The target is an ANTAR domain-containing protein from Clostridiaceae bacterium.

Target sequence: MRQLIVAFNDQQAAGTIRQVLLRHGLPVASACQSGAQVLQQASLTDGGVVICPYRLVDMTARELLHLLSDSFDLLLLVPPRQQGMLVDPGLYALTWPAQSQQLVQAARQLLETRQLNLGRQPTHAARTPQEQKVIEQAKYLLMNRRHCSEDEAHRMLQQKSMALGLRLAETALLLIDPDRAAAIEKDRRTR

Starting binder sequence: MSLEEIKRREALEAFLAFIDRIQASGAFSKLSPEMAEMYDAIKEAVEAGDLEKAEDLVFALFRRLFYYILVEGLDEYDDEADELRRRFMRFYYR

Structure prediction before any mutation:
């Protein structure tokens, strides 16, 4: 059973997040204060979702995701004044603090979706220039067709990526080149 | 019929009913001929008992449906489509 691992440098912050998740019936295996502690707990768990800020005392979220097995996803919590980290291509992000329901929804989606074939892609993989081009093309399409800002288009793709358990570039590919996206999905389901 | 097969059939019927509701609402002024063929093929596969084929076709139709939801602004169907897709995804993770 997939579980949540909460990690923050501050023990009180980790505890607060843990209590929000538990109050909504989500499975929390542990509350940690370092990336090393997360890796320890992850070795005892059959996959799950790590919820953490970008920088822990001993490593970054990107470094942590690289060290985790591919059965783990990572939900990055970003303070409003540090939203520049939302452009990191391999990380699902949520601005925090925010409404508890937003955290619960994101965590629940990642827990359930990752157990599905389409959620097996490593989320920490760096984008290639081709992948970045596809993402920009998808945002442009959404901006023109939905009459929305670049930020809104980005959030639409990011939210859909979390719902589908796909990397952002793969989600963008569904809009730009659906036949190529279908081939990737089919290969994952049949292996 | 096993409990698993009953659940798979129930999910397929729910999906077909969802597409029926979208069509009846007029949200799609028309389905593409390709989507209509996929819809019919899903029904035929279910009747033939080939649930794996039916589920493959459901995912193909989901990919086209997500384009219309995101690009054409069928936002009221987005949450239900995601929930239905997650329901099918659970059959592949056993």
């Amino acid at each position: 059973m997939r579980q949540l691992i909460v990690a923050f440098n501050d023990q009180q912050a980790a505890g607060t997040i843990r209590q929000v998740l538990l109050r909504h019936g989500l499975p929390v295996a542990s509350a940690c204060q370092s990336g090393a502690q997360v890796l320890q707990q992850a070795s005892l768990t059959d996959g799950g979702v790590v919820i953490c800020p970008y920088r822990l005392v001993d490593m970054t979220a990107r470094e942590l995701l690289h060290l985790l097995s591919d059965s783990f996803d990572l939900l990055l919590l970003v303070p409003p004044r540090q939203q520049g980290m939302l452009v990191d291509p391999g990380l699902y992000a949520l601005t925090w603090p925010a409404q508890s329901q937003q955290l619960v929804q994101a965590a629940r989606q990642l827990l359930e979706t990752r157990q599905l074939n389409l959620g097996r892609q490593p989320t920490h993989a760096a984008r290639t220039p081709q992948e970045q081009k596809v993402i920009e093309q998808a945002k442009y399409l959404l901006m023109n067709r939905r009459h929305c800002s670049e930020d809104e288009a980005h959030r639409m793709l990011q939210q859909k990526s979390m719902a589908l358990g796909l990397r952002l570039a793969e989600t963008a590919l569904l809009l730009i080149d659906p036949d190529r996206a279908a081939a990737i999905e089919k290969d994952r389901r049949t292996r | 019929m096993s409990l698993e097969e009953i659940k798979r059939r129930e999910a397929l019927e729910a999906f077909l009913a969802f597409i029926d509701r979208i069509q009846a609402s007029g949200a799609f002024s028309k389905l593409s001929p390709e989507m209509a063929e996929m819809y019919d093929a899903i029904k035929e596969a279910v009747e033939a008992g080939d649930l794996e084929k039916a589920e493959d076709l459901v995912f193909a139709l989901f990919r086209r449906l997500f384009y219309y939801i995101l690009v054409e602004g069928l936002d009221e169907y987005d949450d239900e489509a995601d929930e239905l897709r997650r329901r099918f995804m659970r059959f592949y993770y056993r």

All structures and binding outcomes described here come from computation, not from experimental measurement.

## Design 1

With D78S, R85F and M89R in helix 4 of the starting binder, predicted affinity increases, and this design becomes the parent. Ser78 trades a salt bridge with target Lys160 for a hydrogen bond. Phe85 gives up the salt bridge to target Glu185 but keeps Leu164 and adds Leu166, nonpolar partners that plausibly suit a ring. Arg89 leaves target Leu116 and Leu118 to hydrogen-bond with the Gly165 backbone, near the like-charged target Arg62. The binder also shifts, and no single swap can be credited.

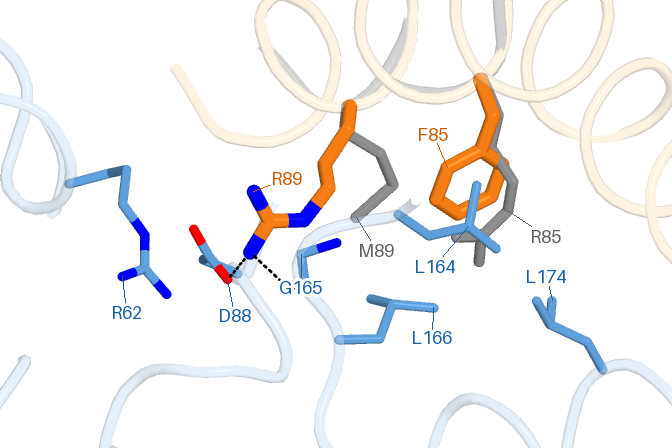
M89R and R85F near target Arg62, Leu164, Gly165 and Leu166, with old side chains gray, new ones orange and target residues blue. Here and below, any dashes link polar atoms that lie close in one sampled model; a bond that most other predictions lack is treated as absent in the text.

## Design 2

Y67R, I69V and R94Y give a large predicted loss. In the parent, Tyr67 hydrogen-bonds to target Arg145 and rests against Arg180, Ile69 only grazes the target, and Arg94 lies against target Arg55. The variant cannot be placed reliably, so repulsion between binder Arg67 and the nearby target arginines is only a possible explanation.

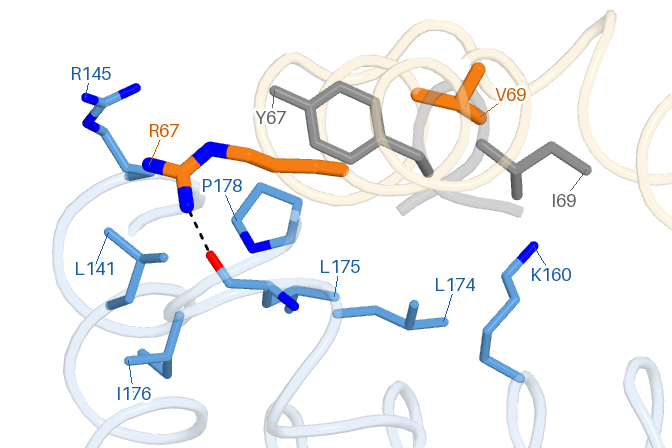
Y67R and I69V beside target Leu141, Arg145, Lys160 and Leu175.

## Design 3

The design carrying V71D and D82I scores far below the parent. Val71 had sat against target Leu141 and Arg145, while Asp82 paired with target Lys160. No dependable complex emerges, but the swaps would put a charge beside a leucine and remove a salt bridge, either of which could be costly.

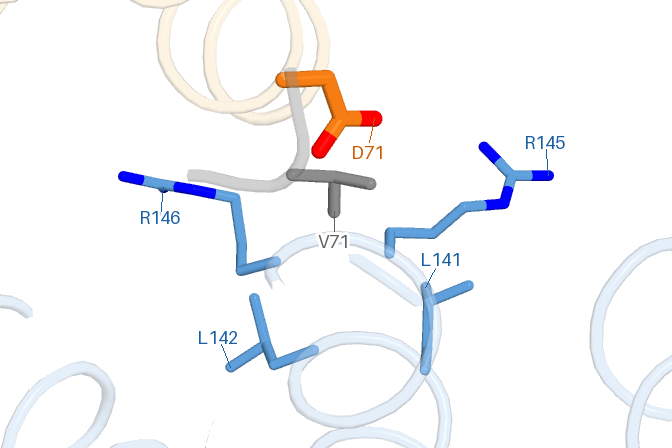
V71D overlaid on the parent's pose, with target Leu141, Leu142, Arg145 and Arg146.

## Design 4

After Y67Q, F85I and R94D, predicted affinity is much lower. Two binder rings disappear: Tyr67, which met target Arg145 and Arg180, and Phe85, which covered target Leu164 and Leu166. Smaller side chains may not span these surfaces, although the variant's position is too uncertain to tell.

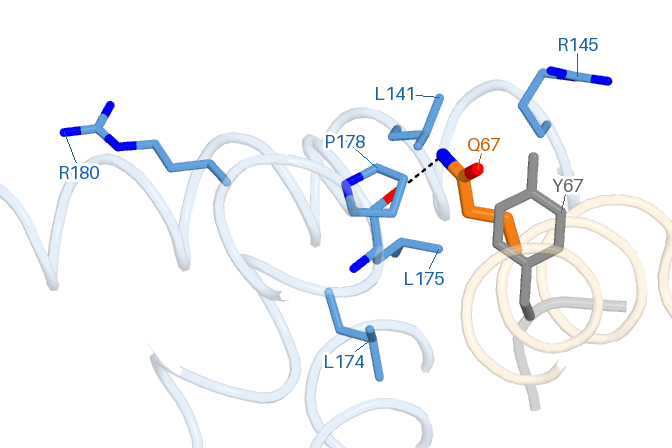
Y67Q among target Arg145, Leu175, Pro178 and Arg180.

## Design 5

Combining R63L, F66I and L70R in helix 3 is predicted to be severely damaging. The parent's residues together cover target Leu164, Leu174 and Leu175, and Leu70 also meets target Lys160 and hydrogen-bonds through its backbone to target Arg146. Arginine seems poorly suited to this nonpolar, positively bordered site, but there is no trustworthy pose to check.

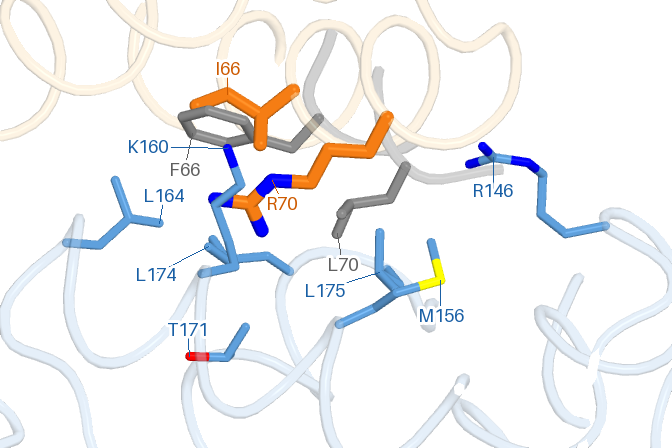
L70R and F66I overlaid on the parent's pose, with target Arg146, Lys160, Leu164, Leu174 and Leu175.

## Design 6

D56E, F85Y and R86Q leave predicted affinity about unchanged, and the parent is kept. Glu56 leaves target Met85 and just brushes Lys186 and Arg189. Tyr85 retains target Leu164 but not Leu166, while Gln86 keeps the hydrogen bond to the target Ala163 backbone and extends to Leu164. As the pose moves, binder Tyr92 gains a hydrogen bond and binder Tyr67 loses one, so the changes may cancel.

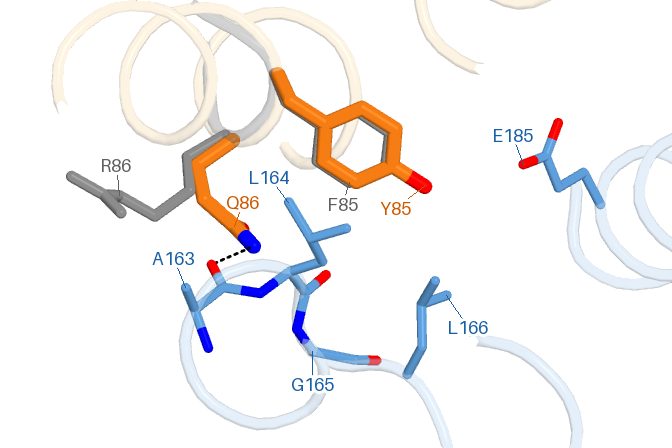
F85Y and R86Q alongside target Ala163, Leu164, Gly165 and Leu166.

## Design 7

With Y67R, G73L and R94Y, predicted affinity decreases sharply. Gly73, in a binder loop, had only marginal contact with target Arg146, and the new complex is unresolved. Design 2 shares Y67R and R94Y and fares similarly, which casts suspicion on that pair without separating them.

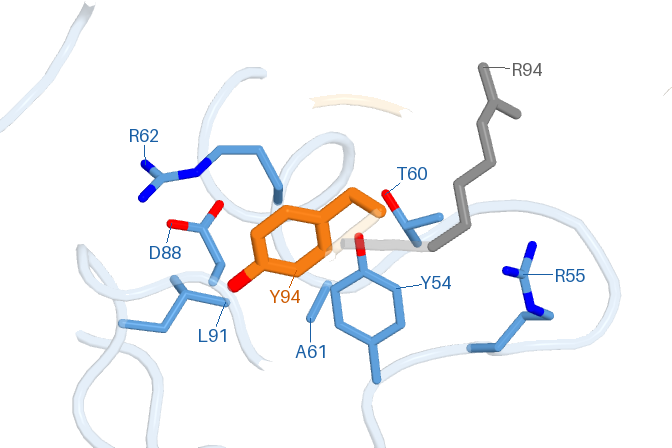
R94Y overlaid on the parent's pose, near target Tyr54, Arg55 and Arg62.

## Design 8

E55G and R63Y yield a predicted gain and are carried forward. Binder position 55 has no persistent target contact before or after. Tyr63 keeps the arginine's contact with target Leu174 and adds Ala181 and Ala182, small nonpolar residues that could accommodate a flat ring. The binder also repositions: Asp56 pairs with target Lys186, Arg64 meets target Pro178, and Phe85 leaves target Leu166. R63Y is the likelier contributor, though it is not tested alone.

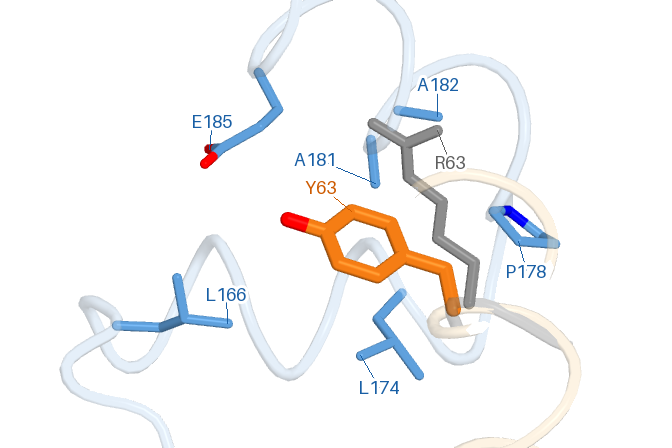
R63Y with target Leu174, Pro178, Ala181 and Ala182.

## Design 9

Y63I with Y67T scores far below the new parent. Ile63 retains the tyrosine's partners and adds target Pro178. Thr67 stays against target Leu175 but hydrogen-bonds to the Leu174 backbone instead of Arg145. These contacts do not explain so large a predicted loss, though reduced aromatic surface may contribute.

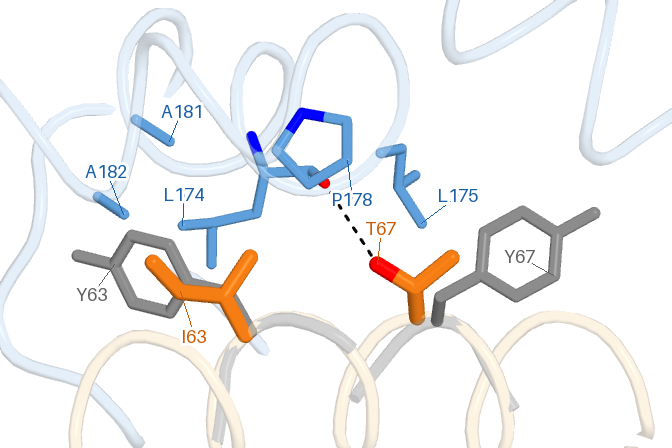
Y63I and Y67T beside target Leu174, Leu175, Pro178, Ala181 and Ala182.

## Design 10

For E34I, E72V and R86V, predicted affinity is lower. Ile34 removes a negative charge near target Asp179, but Val72 forfeits the salt bridge to target Arg145. Val86 exchanges a hydrogen bond to the target Ala163 backbone for packing against Leu116 and Leu164. The lost polar interactions may outweigh the added nonpolar contact.

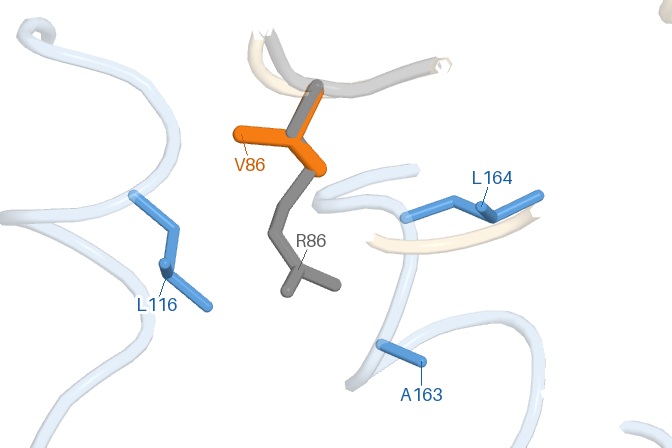
R86V near target Leu116, Ala163 and Leu164.

## Design 11

E34R, Y63E and R86G together bring a steep predicted loss. No binding position is assigned with confidence. Glu63 would place a carboxylate where the ring covered target Leu174, Ala181 and Ala182. Gly86 removes the side chain that reached the target Ala163 backbone and may also loosen helix 4.

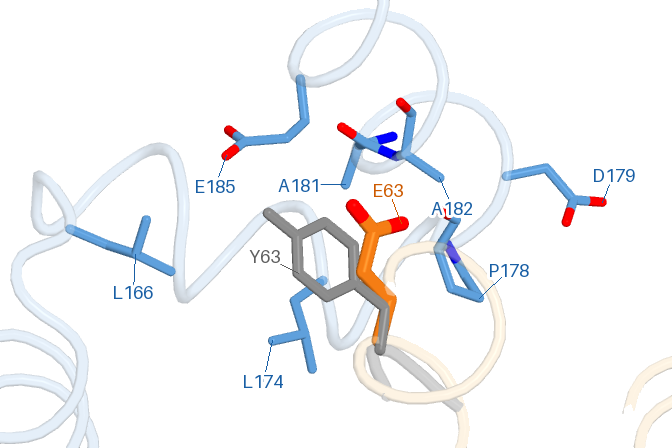
Y63E overlaid on the parent's pose, with target Leu174, Asp179, Ala181, Ala182 and Glu185.

## Design 12

The swaps E34R, F59Y and A60D are predicted to be advantageous as a set, giving the next parent. Tyr59 lies along target Glu185, Lys186 and Arg189, whereas the parent's phenylalanine made no lasting contact. Asp60 forms a salt bridge with target Lys186, replacing an alanine that scarcely reached Ala182. Arg34 has no stable partner but ends the like-charge encounter with target Asp179. Better packing and charge matching may both contribute.

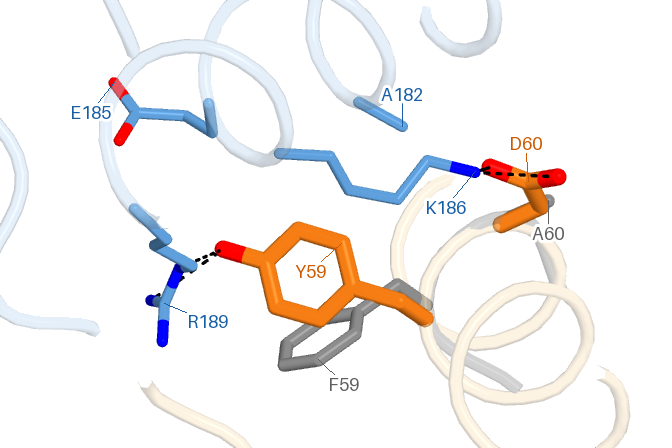
F59Y and A60D with target Ala182, Glu185, Lys186 and Arg189.

## Design 13

K7E, K53R and G55E are predicted to be tolerated, scoring about level with the parent, and are not kept. None of these binder positions consistently touches the target, before or after. Binder Tyr92 gains packing and a hydrogen bond with target Arg189, without evident benefit.

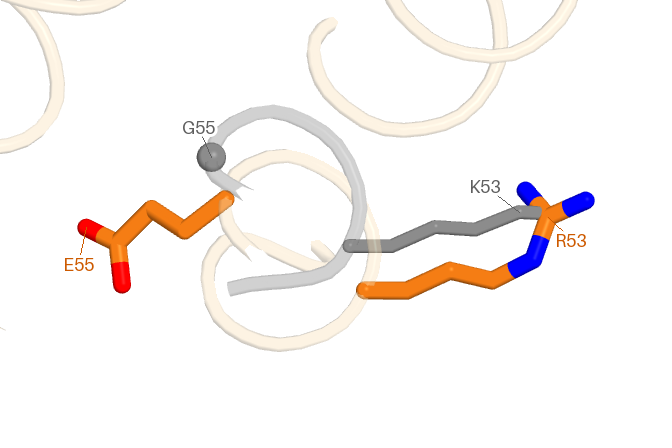
G55E and K53R, with no target residue near enough to draw.

## Design 14

With I6R and G55E, predicted affinity is higher, and both swaps are retained. Position 6 stays out of the interface, while Glu55 now forms a salt bridge with target Arg189. Binder Tyr92 settles against target Lys186 and makes a backbone hydrogen bond to Arg189, although that arginine loses binder Tyr59 and sits near the like-charged binder Arg8. The bridge may help, but G55E produces neither it nor a predicted gain in design 13, so its effect appears to depend on the accompanying swaps.

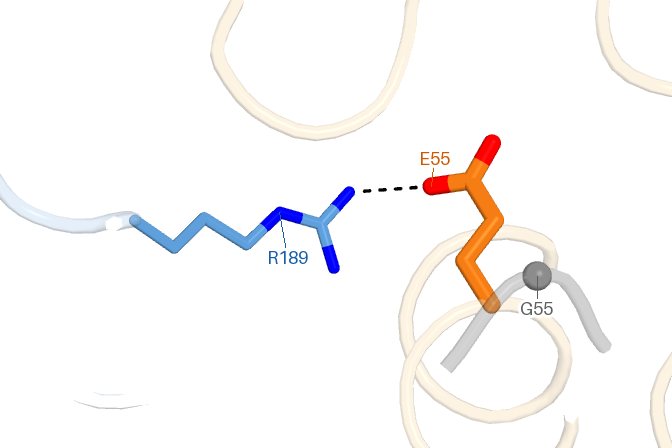
G55E beside target Arg189.

## Design 15

Y63R and Y92R lower predicted affinity greatly. Arg63 keeps only target Leu174, losing Pro178, Ala181, Ala182 and Glu185. Arg92 disengages from target Lys186 and Arg189, perhaps through charge repulsion. The pose changes, and binder Glu55 and Asp56 lose their salt bridges to target Arg189. Contacts regained by binder Tyr67 and Phe85 apparently do not compensate.

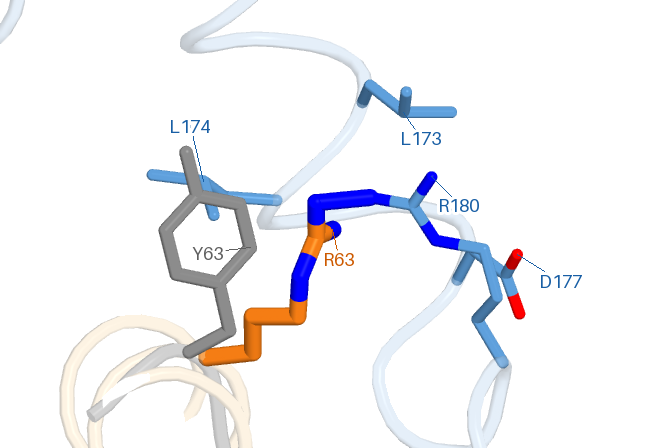
Y63R near target Leu173, Leu174, Asp177 and Arg180.

## Final design and target preferences

Design 14 is the best overall and scores far above the start. It carries I6R, E34R, F59Y, A60D, R63Y, D78S, R85F and M89R, with position 55 back at its original glutamate.

Final sequence: MSLEERKRREALEAFLAFIDRIQASGAFSKLSPRMAEMYDAIKEAVEAGDLEKAEDLVYDLFYRLFYYILVEGLDEYSDEADELFRRFRRFYYR

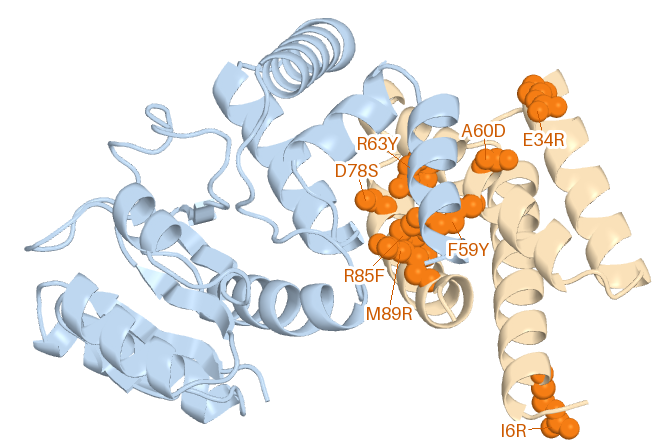
The final complex, with the target pale blue, the binder pale orange and side chains that differ from the start as orange spheres.

Binder helices 3 and 4 carry the confidently modelled interface, although preferences at single positions are inferences because every design combines swaps. At the center, the predictions favor aromatic and other large nonpolar side chains: Tyr63 over target Leu174, Pro178, Ala181 and Ala182, Phe66 and Phe85 on target Leu164, and Tyr67 and Leu70 on target Leu175.

Around this core, they favor acidic binder residues facing basic target residues: Glu55 and Asp56 with Arg189, Asp60 with Lys186, Glu72 with Arg145, Asp75 with Arg146, and Asp82 with Lys160. Binder Tyr59 and Tyr92 add packing around target Lys186, while binder Arg86 and Arg89 donate hydrogen bonds to the target backbone at Ala163 and Leu164.

The predictions disfavor combinations that replace binder Tyr63 or Tyr67, put a charge at binder position 70, 71 or 92, or turn binder Glu72 or Asp82 into a nonpolar residue.